# Designing a minibinder against ribosomal protein uL6

The target is bacterial large ribosomal subunit protein uL6.

Target sequence: MSKIGKKPIIIKDGVEVKINNKTVAVKGPKGELSYTLLDGVNAKVNEGSLEVSIDNDEKRNLRGLTRTLISNMIEGVTTGYEKKLLVIGVGYAAKKEGKGIQLSLGLSHKINFEIPASIQYEVEQDQKGNYVITLKSIDKQYLGEVASKIRDLKKPEPYKGKGIRYFDEVVKLKAGKTAKK

Starting binder sequence: MKWEAELRVERQEIDGITIVSLIIMAIPDDPDEPPIRLVDNIELPKGEDLTPEEIKEKVKEILKKRGIKLSGPVRVYTKGGELEDVLEVDTN

Modelled complex:
């Protein structure tokens, strides 16, 4: 962690980075992000890269956190972030409804999950009949938390693997066997 | 141009201090204008927090400095995307 905090961050083409009075502003095609540096944490732009430094060694974890956050900001305003969820199970379904997604998860009622305006979402059905929820945002952490909350509506059960999982998630099925679903 | 604003308040303890992060996402009503995310970090002694009034004043200050005029109240969300409060903030 301490060594990654020292590594310069490459500023991608199309990204403008400005530092003014402890504020790091990152502007790119998908939006603008800003971040206020903490006391004793400094940032400097030098020939297409950004370096994070600290006034003393006691703040090395803050340097690492700051570097990671700024790096995520640069990627967010250029490429953006995406999370995909699979809704798996006979009778399970998802569709866009109102300000979010309506889910049928084998309960006595349908679940309406409101999605904040800052997160873009789409729902489609794959060739196997499973539903795929795609979430996009410039904010990596928020996107991950919202995706996690949707998954928590119906975690994969250990016998048949029914439920909501991340697209890249490996679900272990019961009795100590490892099975890919 | 008017903006829809969302606020999350996140708390972290690192290196012996408490960090309160005010995370504002502003979405313009102009489809040709991209969104803006503003993060202000407030360092506090371990175990301390901001009062609701301190948060509201900080949010107001941040939005006014960027010239963001709101179309409605600031919606406050949990980290999981659940609406937990609304703040009436005068930025005009």
């Amino acid at each position: 962690m301490s060594k990654i905090g020292k590594k310069p961050i490459i500023i991608k083409d199309g990204v403008e980075v400005k530092i003014n009075n402890k504020t790091v502003a990152v502007k790119g095609p998908k939006g603008e992000l800003s971040y206020t540096l903490l006391d004793g944490v400094n940032a400097k732009v030098n020939e297409g890269s950004l370096e994070v430094s600290i006034d003393n060694d006691e703040k090395r974890n803050l340097r690492g956190l700051t570097r990671t956050l700024i790096s995520n900001m640069i990627e967010g305003v250029t490429t953006g972030y995406e999370k995909k969820l699979l809704v798996i199970g006979v009778g399970y379904a998802a569709k866009k409804e109102g300000k979010g997604i309506q889910l049928s998860l084998g309960l006595s009622h349908k679940i309406n999950f409101e999605i904040p305006a800052s997160i873009q979402y789409e729902v489609e059905q794959d060739q196997k009949g499973n539903y795929v929820i795609t979430l996009k945002s410039i904010d990596k952490q928020y996107l991950g938390e919202v995706a996690s909350k949707i998954r928590d509506l119906k975690k994969p059960e250990p016998y048949k693997g029914k439920g909501i999982r991340y697209f890249d998630e490996v679900v272990k099925l019961k009795a100590g066997k490892t099975a890919k679903k | 141009m008017k903006w829809e604003a969302e606020l999350r308040v996140e708390r972290q303890e690192i290196d012996g201090i408490t960090i309160v992060s005010l995370i504002i996402m502003a979405i313009p009503d102009d489809p040709d204008e991209p969104p803006i995310r503003l993060v202000d970090n407030i360092e506090l002694p371990k175990g301390e927090d901001l009062t609701p009034e301190e948060i509201k004043e900080k949010v107001k200050e941040i939005l006014k400095k960027r010239g963001i005029k709101l179309s409605g109240p600031v919606r406050v969300y949990t980290k999981g995307g659940e609406l937990e409060d609304v703040l009436e903030v005068d930025t005009n």

All structures and binding effects described here are computed estimates that only experiments could confirm.

## Salt bridges and flanking contacts

Round 1 applies R8D+E82D to the starting binder, the first incumbent, and the variant is predicted to bind much more weakly. In the incumbent, R8 forms a salt bridge with target D139 and rests against target Y142, while binder E82 pairs with target K149. The variant has no reliable modelled pose. Aspartate could repel D139 from position 8 and fall short of K149 from position 82, but the effects cannot be separated.

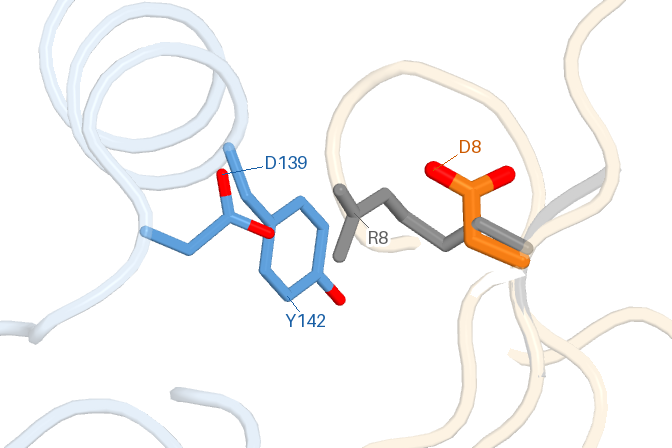
R8D is shown near target D139 and Y142, with the old side chain gray, the new one orange and target residues blue. In every panel, a dashed line is a polar contact in that particular model; only those that persist from model to model count as bonds in the text.

Round 2 tries R8Q+I17P, which is also predicted to bind much more weakly. No dependable pose emerges. Glutamine cannot keep the salt bridge to target D139, and although binder I17 only grazes target L62, proline there may disrupt the binder's second strand.

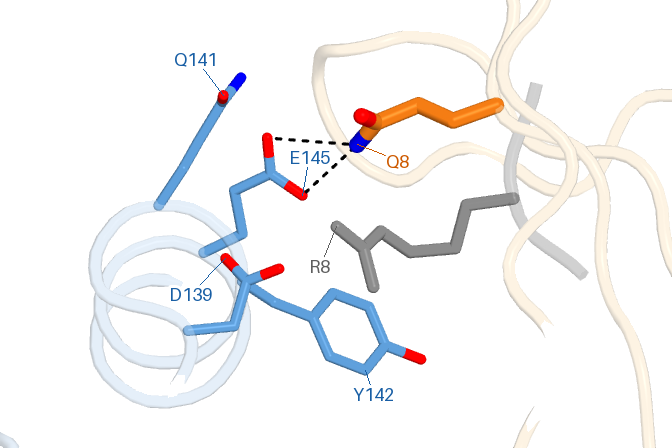
R8Q is shown with target D139, Q141, Y142 and E145.

With I27S+N41S+E82R, round 3 yields a binder predicted to bind more weakly. Its placement is uncertain, but serines would probably reduce the packing of I27 on target A117 and S118, and of N41 on target Y35 and L38. Arginine also puts a positive charge where E82 pairs with target K149.

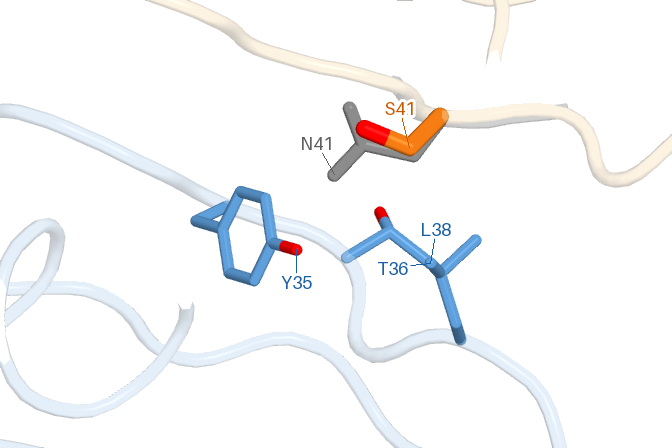
N41S is shown with target Y35, T36 and L38.

Round 4, I14M+K79R, leaves predicted binding about the same. Methionine covers target N61, L62 and L65 just as isoleucine does. Arginine turns a packing contact with target E145 into a salt bridge, yet the pair brings no net gain, and the incumbent stays.

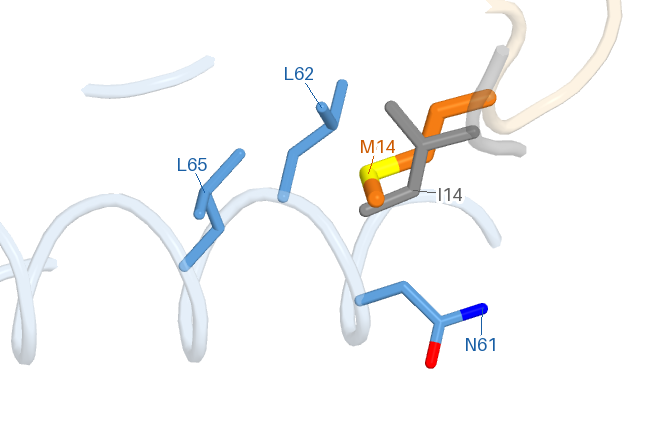
I14M is shown with target N61, L62 and L65.

In round 3's wake of polar changes and round 4's conservative ones, round 5 tries I14L+D40F+Y77F, which is predicted to bind about as tightly as the incumbent. Leucine loses target L65, F40 gives up a hydrogen bond to target T36, and F77 still lies against target P116. The lost contacts and the tyrosine hydroxyl appear dispensable in this combination, which is not kept.

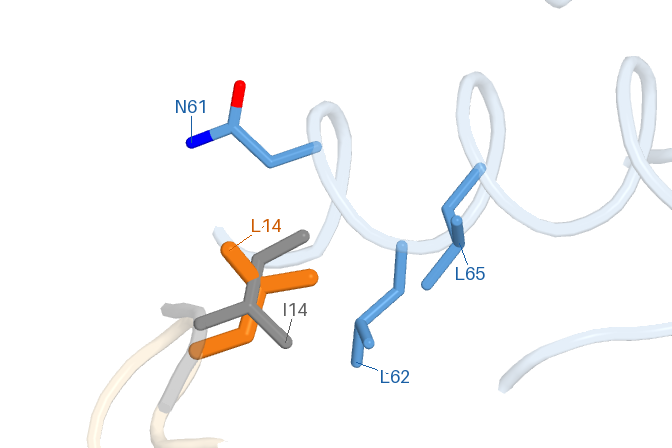
I14L is shown with target N61, L62 and L65.

## The target's P116–S118 loop

Round 6 introduces E6V+M25L+G81R, and the result is predicted to bind much more weakly. Binder E6 lies against target P116 and hydrogen-bonds to the A117 and S118 backbone and the S118 side chain. Binder M25 contacts target S118 and I138, while G81 skims target P116 and its surroundings. Valine cannot supply the glutamate's hydrogen bonds, but with three substitutions and no reliable pose, the cause remains open.

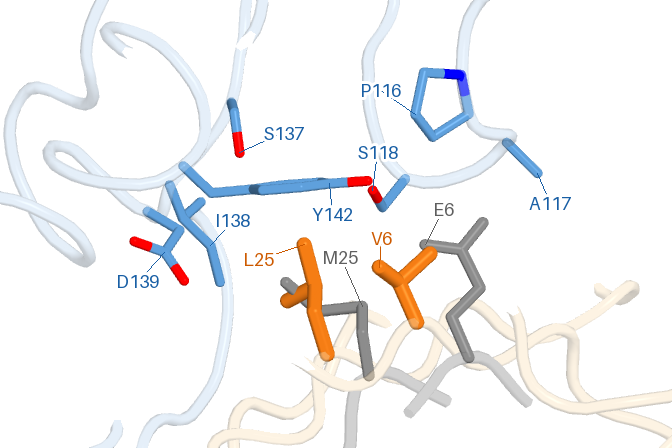
E6V+M25L is shown with target P116, A117, S118 and I138.

Round 7 makes E6L alone, which is predicted to bind more weakly. The variant cannot be placed with confidence, but the loss now traces to one position. A hydrophobic side chain apparently cannot replace a carboxylate that accepts hydrogen bonds from this target loop.

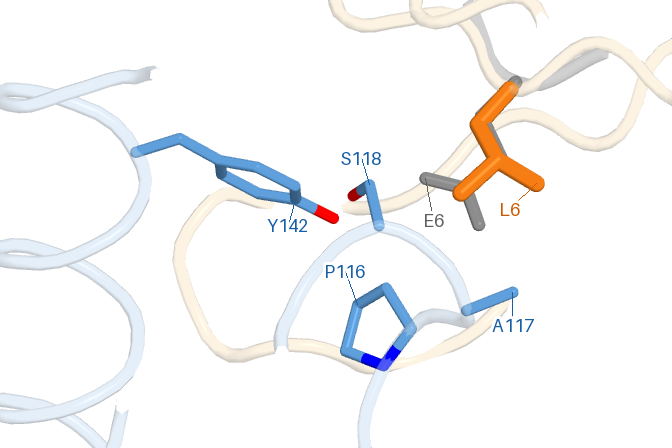
E6L, overlaid on the incumbent's pose, is shown with target P116, A117, S118 and Y142.

## The paired strands and the binder's loops

Round 8 brings P34K+V39T, a variant predicted to bind much more tightly. Where proline touches only target G31, K34 lies along target P29, K30 and G31 and hydrogen-bonds to the P29 backbone. T39 keeps valine's backbone pairing with target S34 and T36 and its packing on target Y35, as expected of another strand-favoring, β-branched residue. The new contacts belong to lysine, but either substitution could contribute. Both enter the incumbent.

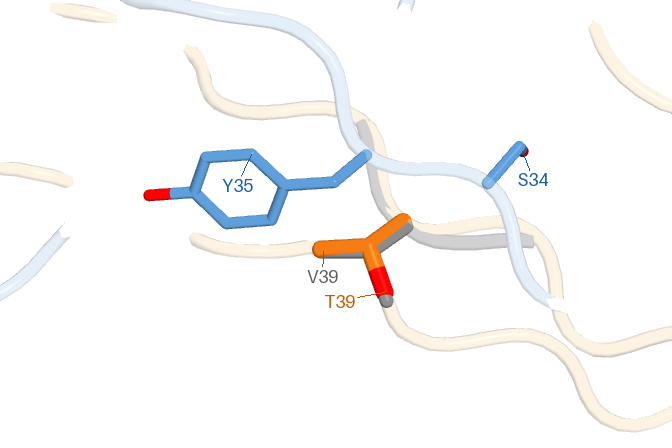
V39T is shown with target S34 and Y35.

After D15N in round 9, the binder is predicted to bind more tightly and becomes the incumbent. Aspartate contacts target K59 and hydrogen-bonds to target N61 and L62, whereas asparagine only brushes this region. Binder I14 loses some packing too, while binder E43 gains contacts with target L38 and D39, including a hydrogen bond to the latter's backbone. The binder may settle differently, since the local contacts do not explain the gain.

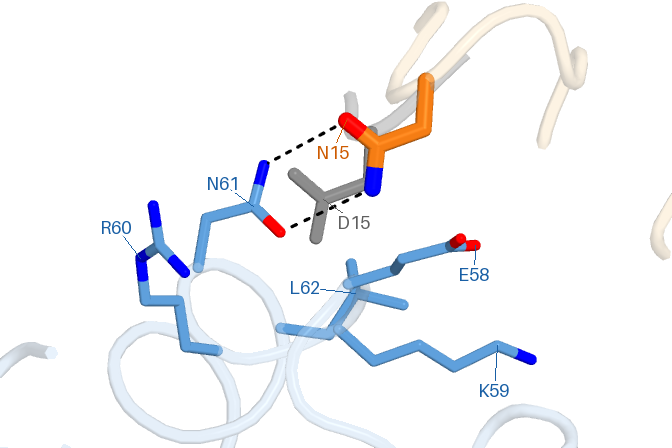
D15N is shown with target E58, K59, N61 and L62.

Round 10 tests E33A, with predicted binding essentially unchanged. Neither side chain makes a lasting target contact. Elsewhere, binder R75 gains a salt bridge to target E114 and binder D40 loses its hydrogen bond to target T36. The incumbent retains E33.

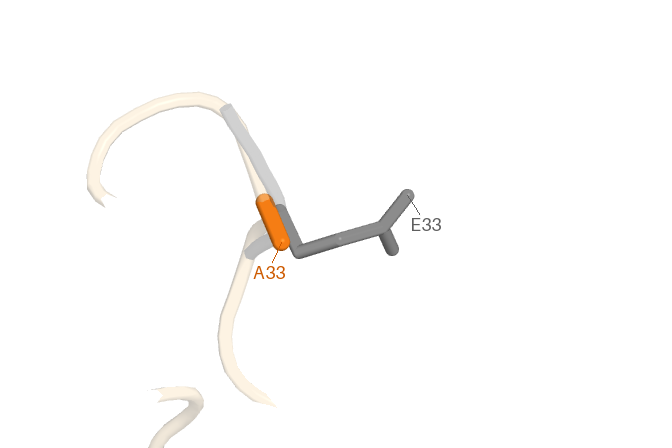
E33A is shown with no target residue near enough to draw.

## The target's E32–T36 strand and the surface around S118

The substitution in round 11 is E6I, and the variant is predicted to bind much more weakly. Isoleucine scarcely reaches target P116, A117 and S118, and the glutamate's hydrogen bonds disappear. Binder Y77 and E82 also lose their packing on target P116 and K149, respectively, suggesting that E6 helps seat neighboring parts of the interface.

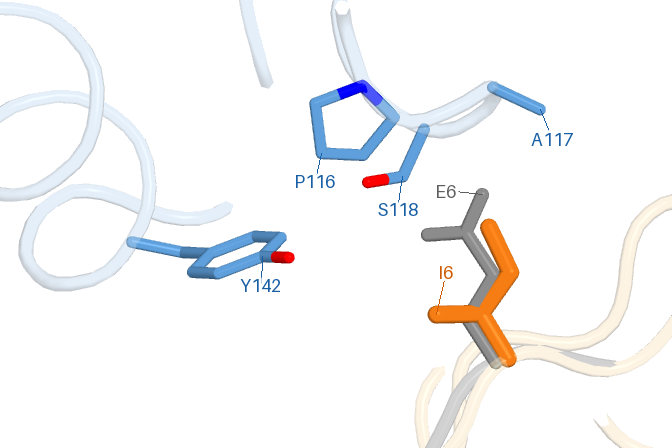
E6I is shown with target P116, A117, S118 and Y142.

Round 12 combines I36Y+N41Y+G81Y in a design predicted to bind much more weakly. In the incumbent, I36 rests on target E32, and N41 touches target L38 and hydrogen-bonds to the target T36 backbone. Three bulky rings may crowd the interface, although there is no trustworthy pose to confirm this.

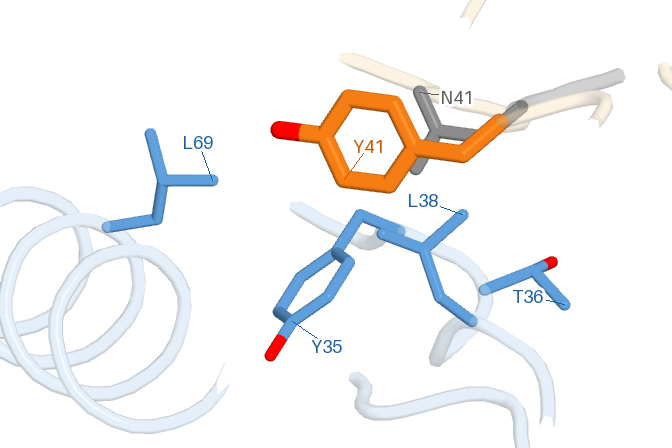
N41Y is shown with target Y35, T36, L38 and L69.

In round 13, P35I+K46L+E48K gives a binder predicted to bind more tightly. I35 preserves proline's backbone hydrogen bond with target E32 and adds packing against target S118 and I138, while binder I36 loses its packing on E32. Binder positions 46 and 48 make no stable target contact before or after. The added nonpolar contact is the likeliest explanation, though it is not tested alone, and all three substitutions carry forward.

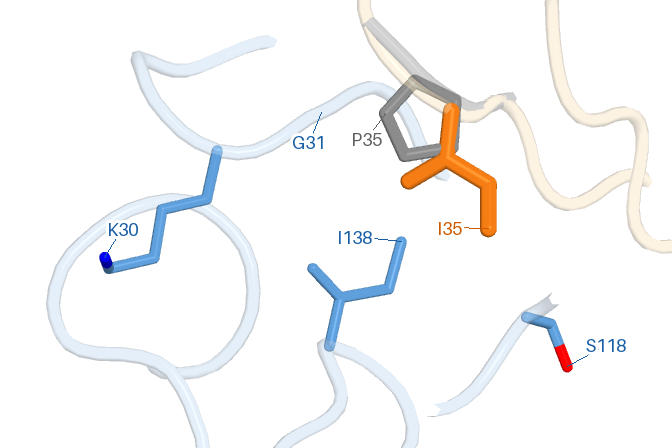
P35I is shown with target K30, G31, S118 and I138.

Round 14 makes E6D, which is predicted to bind much more weakly. Aspartate keeps the charge but is one methylene shorter, and it loses the hydrogen bonds to target A117 and S118. Negative charge alone seems insufficient: the carboxylate must also reach the loop.

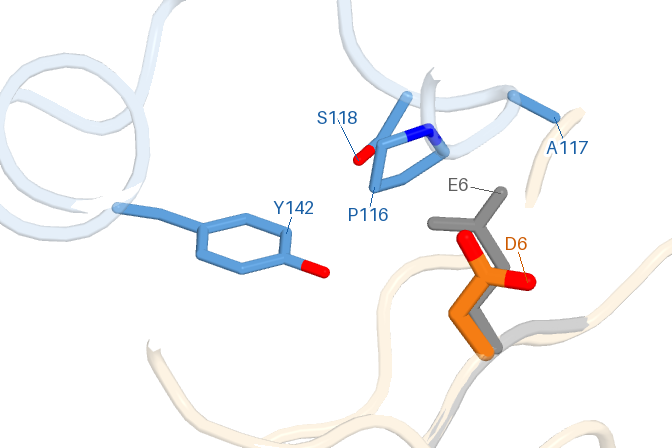
E6D is shown with target P116, A117, S118 and Y142.

E6M follows in round 15 and is likewise predicted to bind much more weakly. Methionine is long and flexible, yet it only grazes the loop and makes none of glutamate's hydrogen bonds. Binder I35 also loses target S118, and binder Y77 loses target P116. Taken together, the position 6 variants suggest that both reach and hydrogen bonding matter.

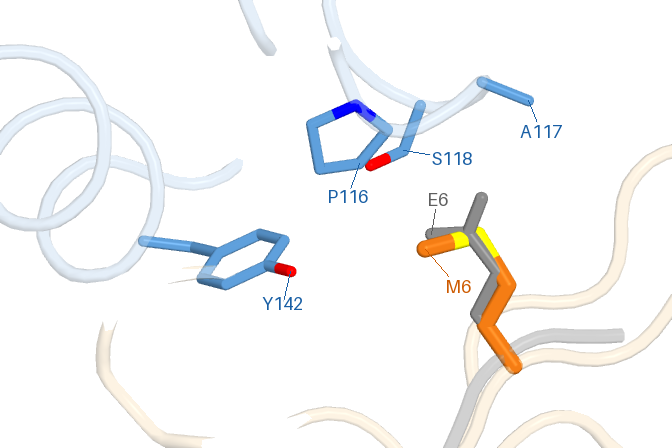
E6M is shown with target P116, A117, S118 and Y142.

Round 16 restores two starting residues with I35P+T39V, and this design is predicted to bind much more weakly. Backbone pairing survives at both positions, but proline gives up the packing on target S118 and I138, supporting the interpretation of round 13. Valine makes the same contacts as threonine, so any share it has in the loss is unexplained.

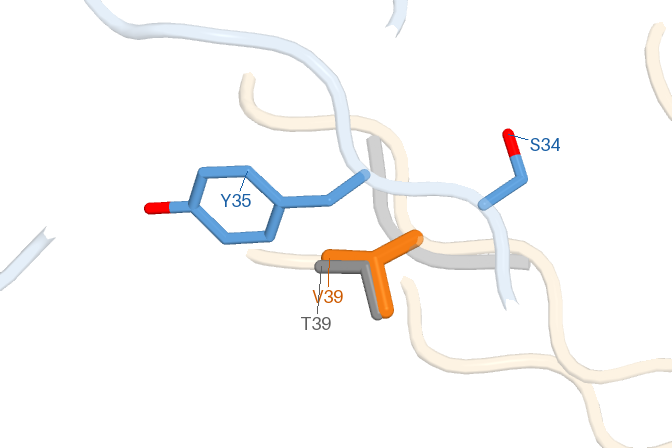
T39V is shown with target S34 and Y35.

Carrying I35M+R37Y+G81H, the round 17 variant is predicted to bind much more weakly. Methionine retains isoleucine's contacts. Tyrosine keeps the strand pairing but replaces arginine's salt bridge to target D139 with a hydrogen bond and packing. Histidine gains contacts with target F113, E114, P116 and V146, while binder Y77 loses P116 and binder I27 loses target S118. The missing charge pair or the disturbed packing may outweigh these additions.

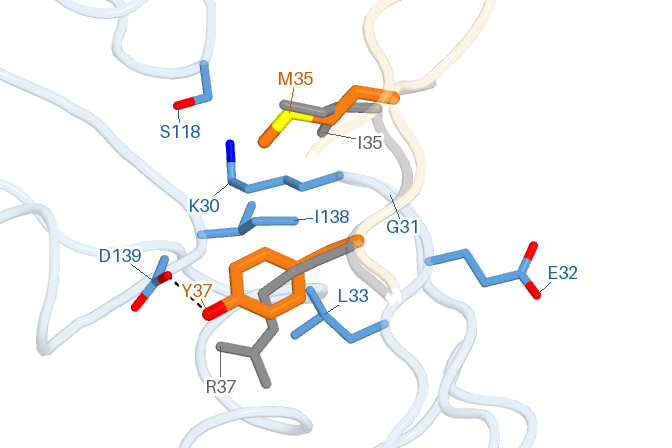
R37Y+I35M is shown with target E32, L33, S118, I138 and D139.

Round 18 tests E6I+I36V+R66F, which is predicted to bind much more weakly. Isoleucine again forfeits the hydrogen bonds to target A117 and S118. Binder position 36 remains marginal to the interface, and F66 trades a salt bridge with target E32 for packing on target S34. Round 11 suggests that E6I could suffice for the loss, leaving the effect of the other two unknown.

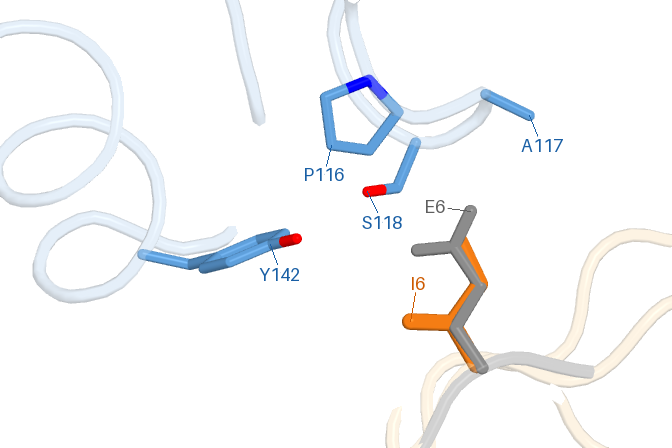
E6I is shown with target P116, A117, S118 and Y142.

## The interface as a whole

The best design is the incumbent from round 13, carrying D15N+P34K+P35I+V39T+K46L+E48K. It has a confidently modelled interface and is predicted to bind much more tightly than the starting binder.

Final sequence: MKWEAELRVERQEINGITIVSLIIMAIPDDPDEKIIRLTDNIELPLGKDLTPEEIKEKVKEILKKRGIKLSGPVRVYTKGGELEDVLEVDTN

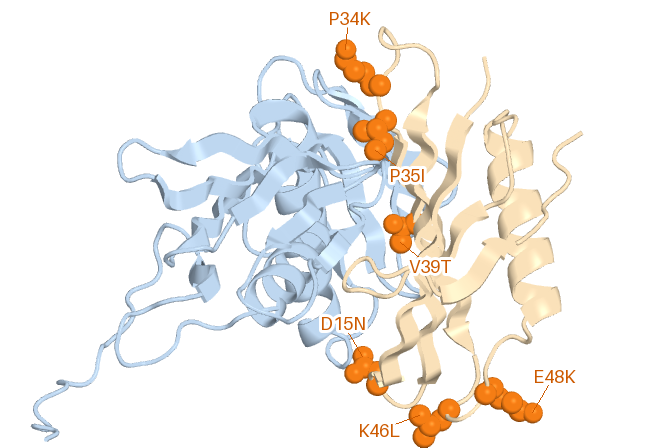
The final complex is shown with the target pale blue, the binder pale orange and side chains that differ from the start as orange spheres.

The predictions favor a binder that pairs its backbone at positions 35, 37 and 39 with target E32, S34 and T36. Along this stretch, they prefer lysine at 34 against the target's P29–G31 loop, isoleucine at 35 against target S118 and I138, and threonine at 39, although each preference comes from combined substitutions. At binder position 15, neutral asparagine is favored over aspartate.

The clearest requirement is glutamate at binder position 6, long enough to hydrogen-bond to target A117 and S118. The favored design also keeps R8 and R37 beside target D139, and E82 beside target K149, though none is tested alone. Binder positions 14, 33, 40, 77 and 79 appear to tolerate the replacements tried. The predictions argue against shortening E6 or making it hydrophobic and, less directly, against breaking those salt bridges or replacing binder G81 with a bulky residue.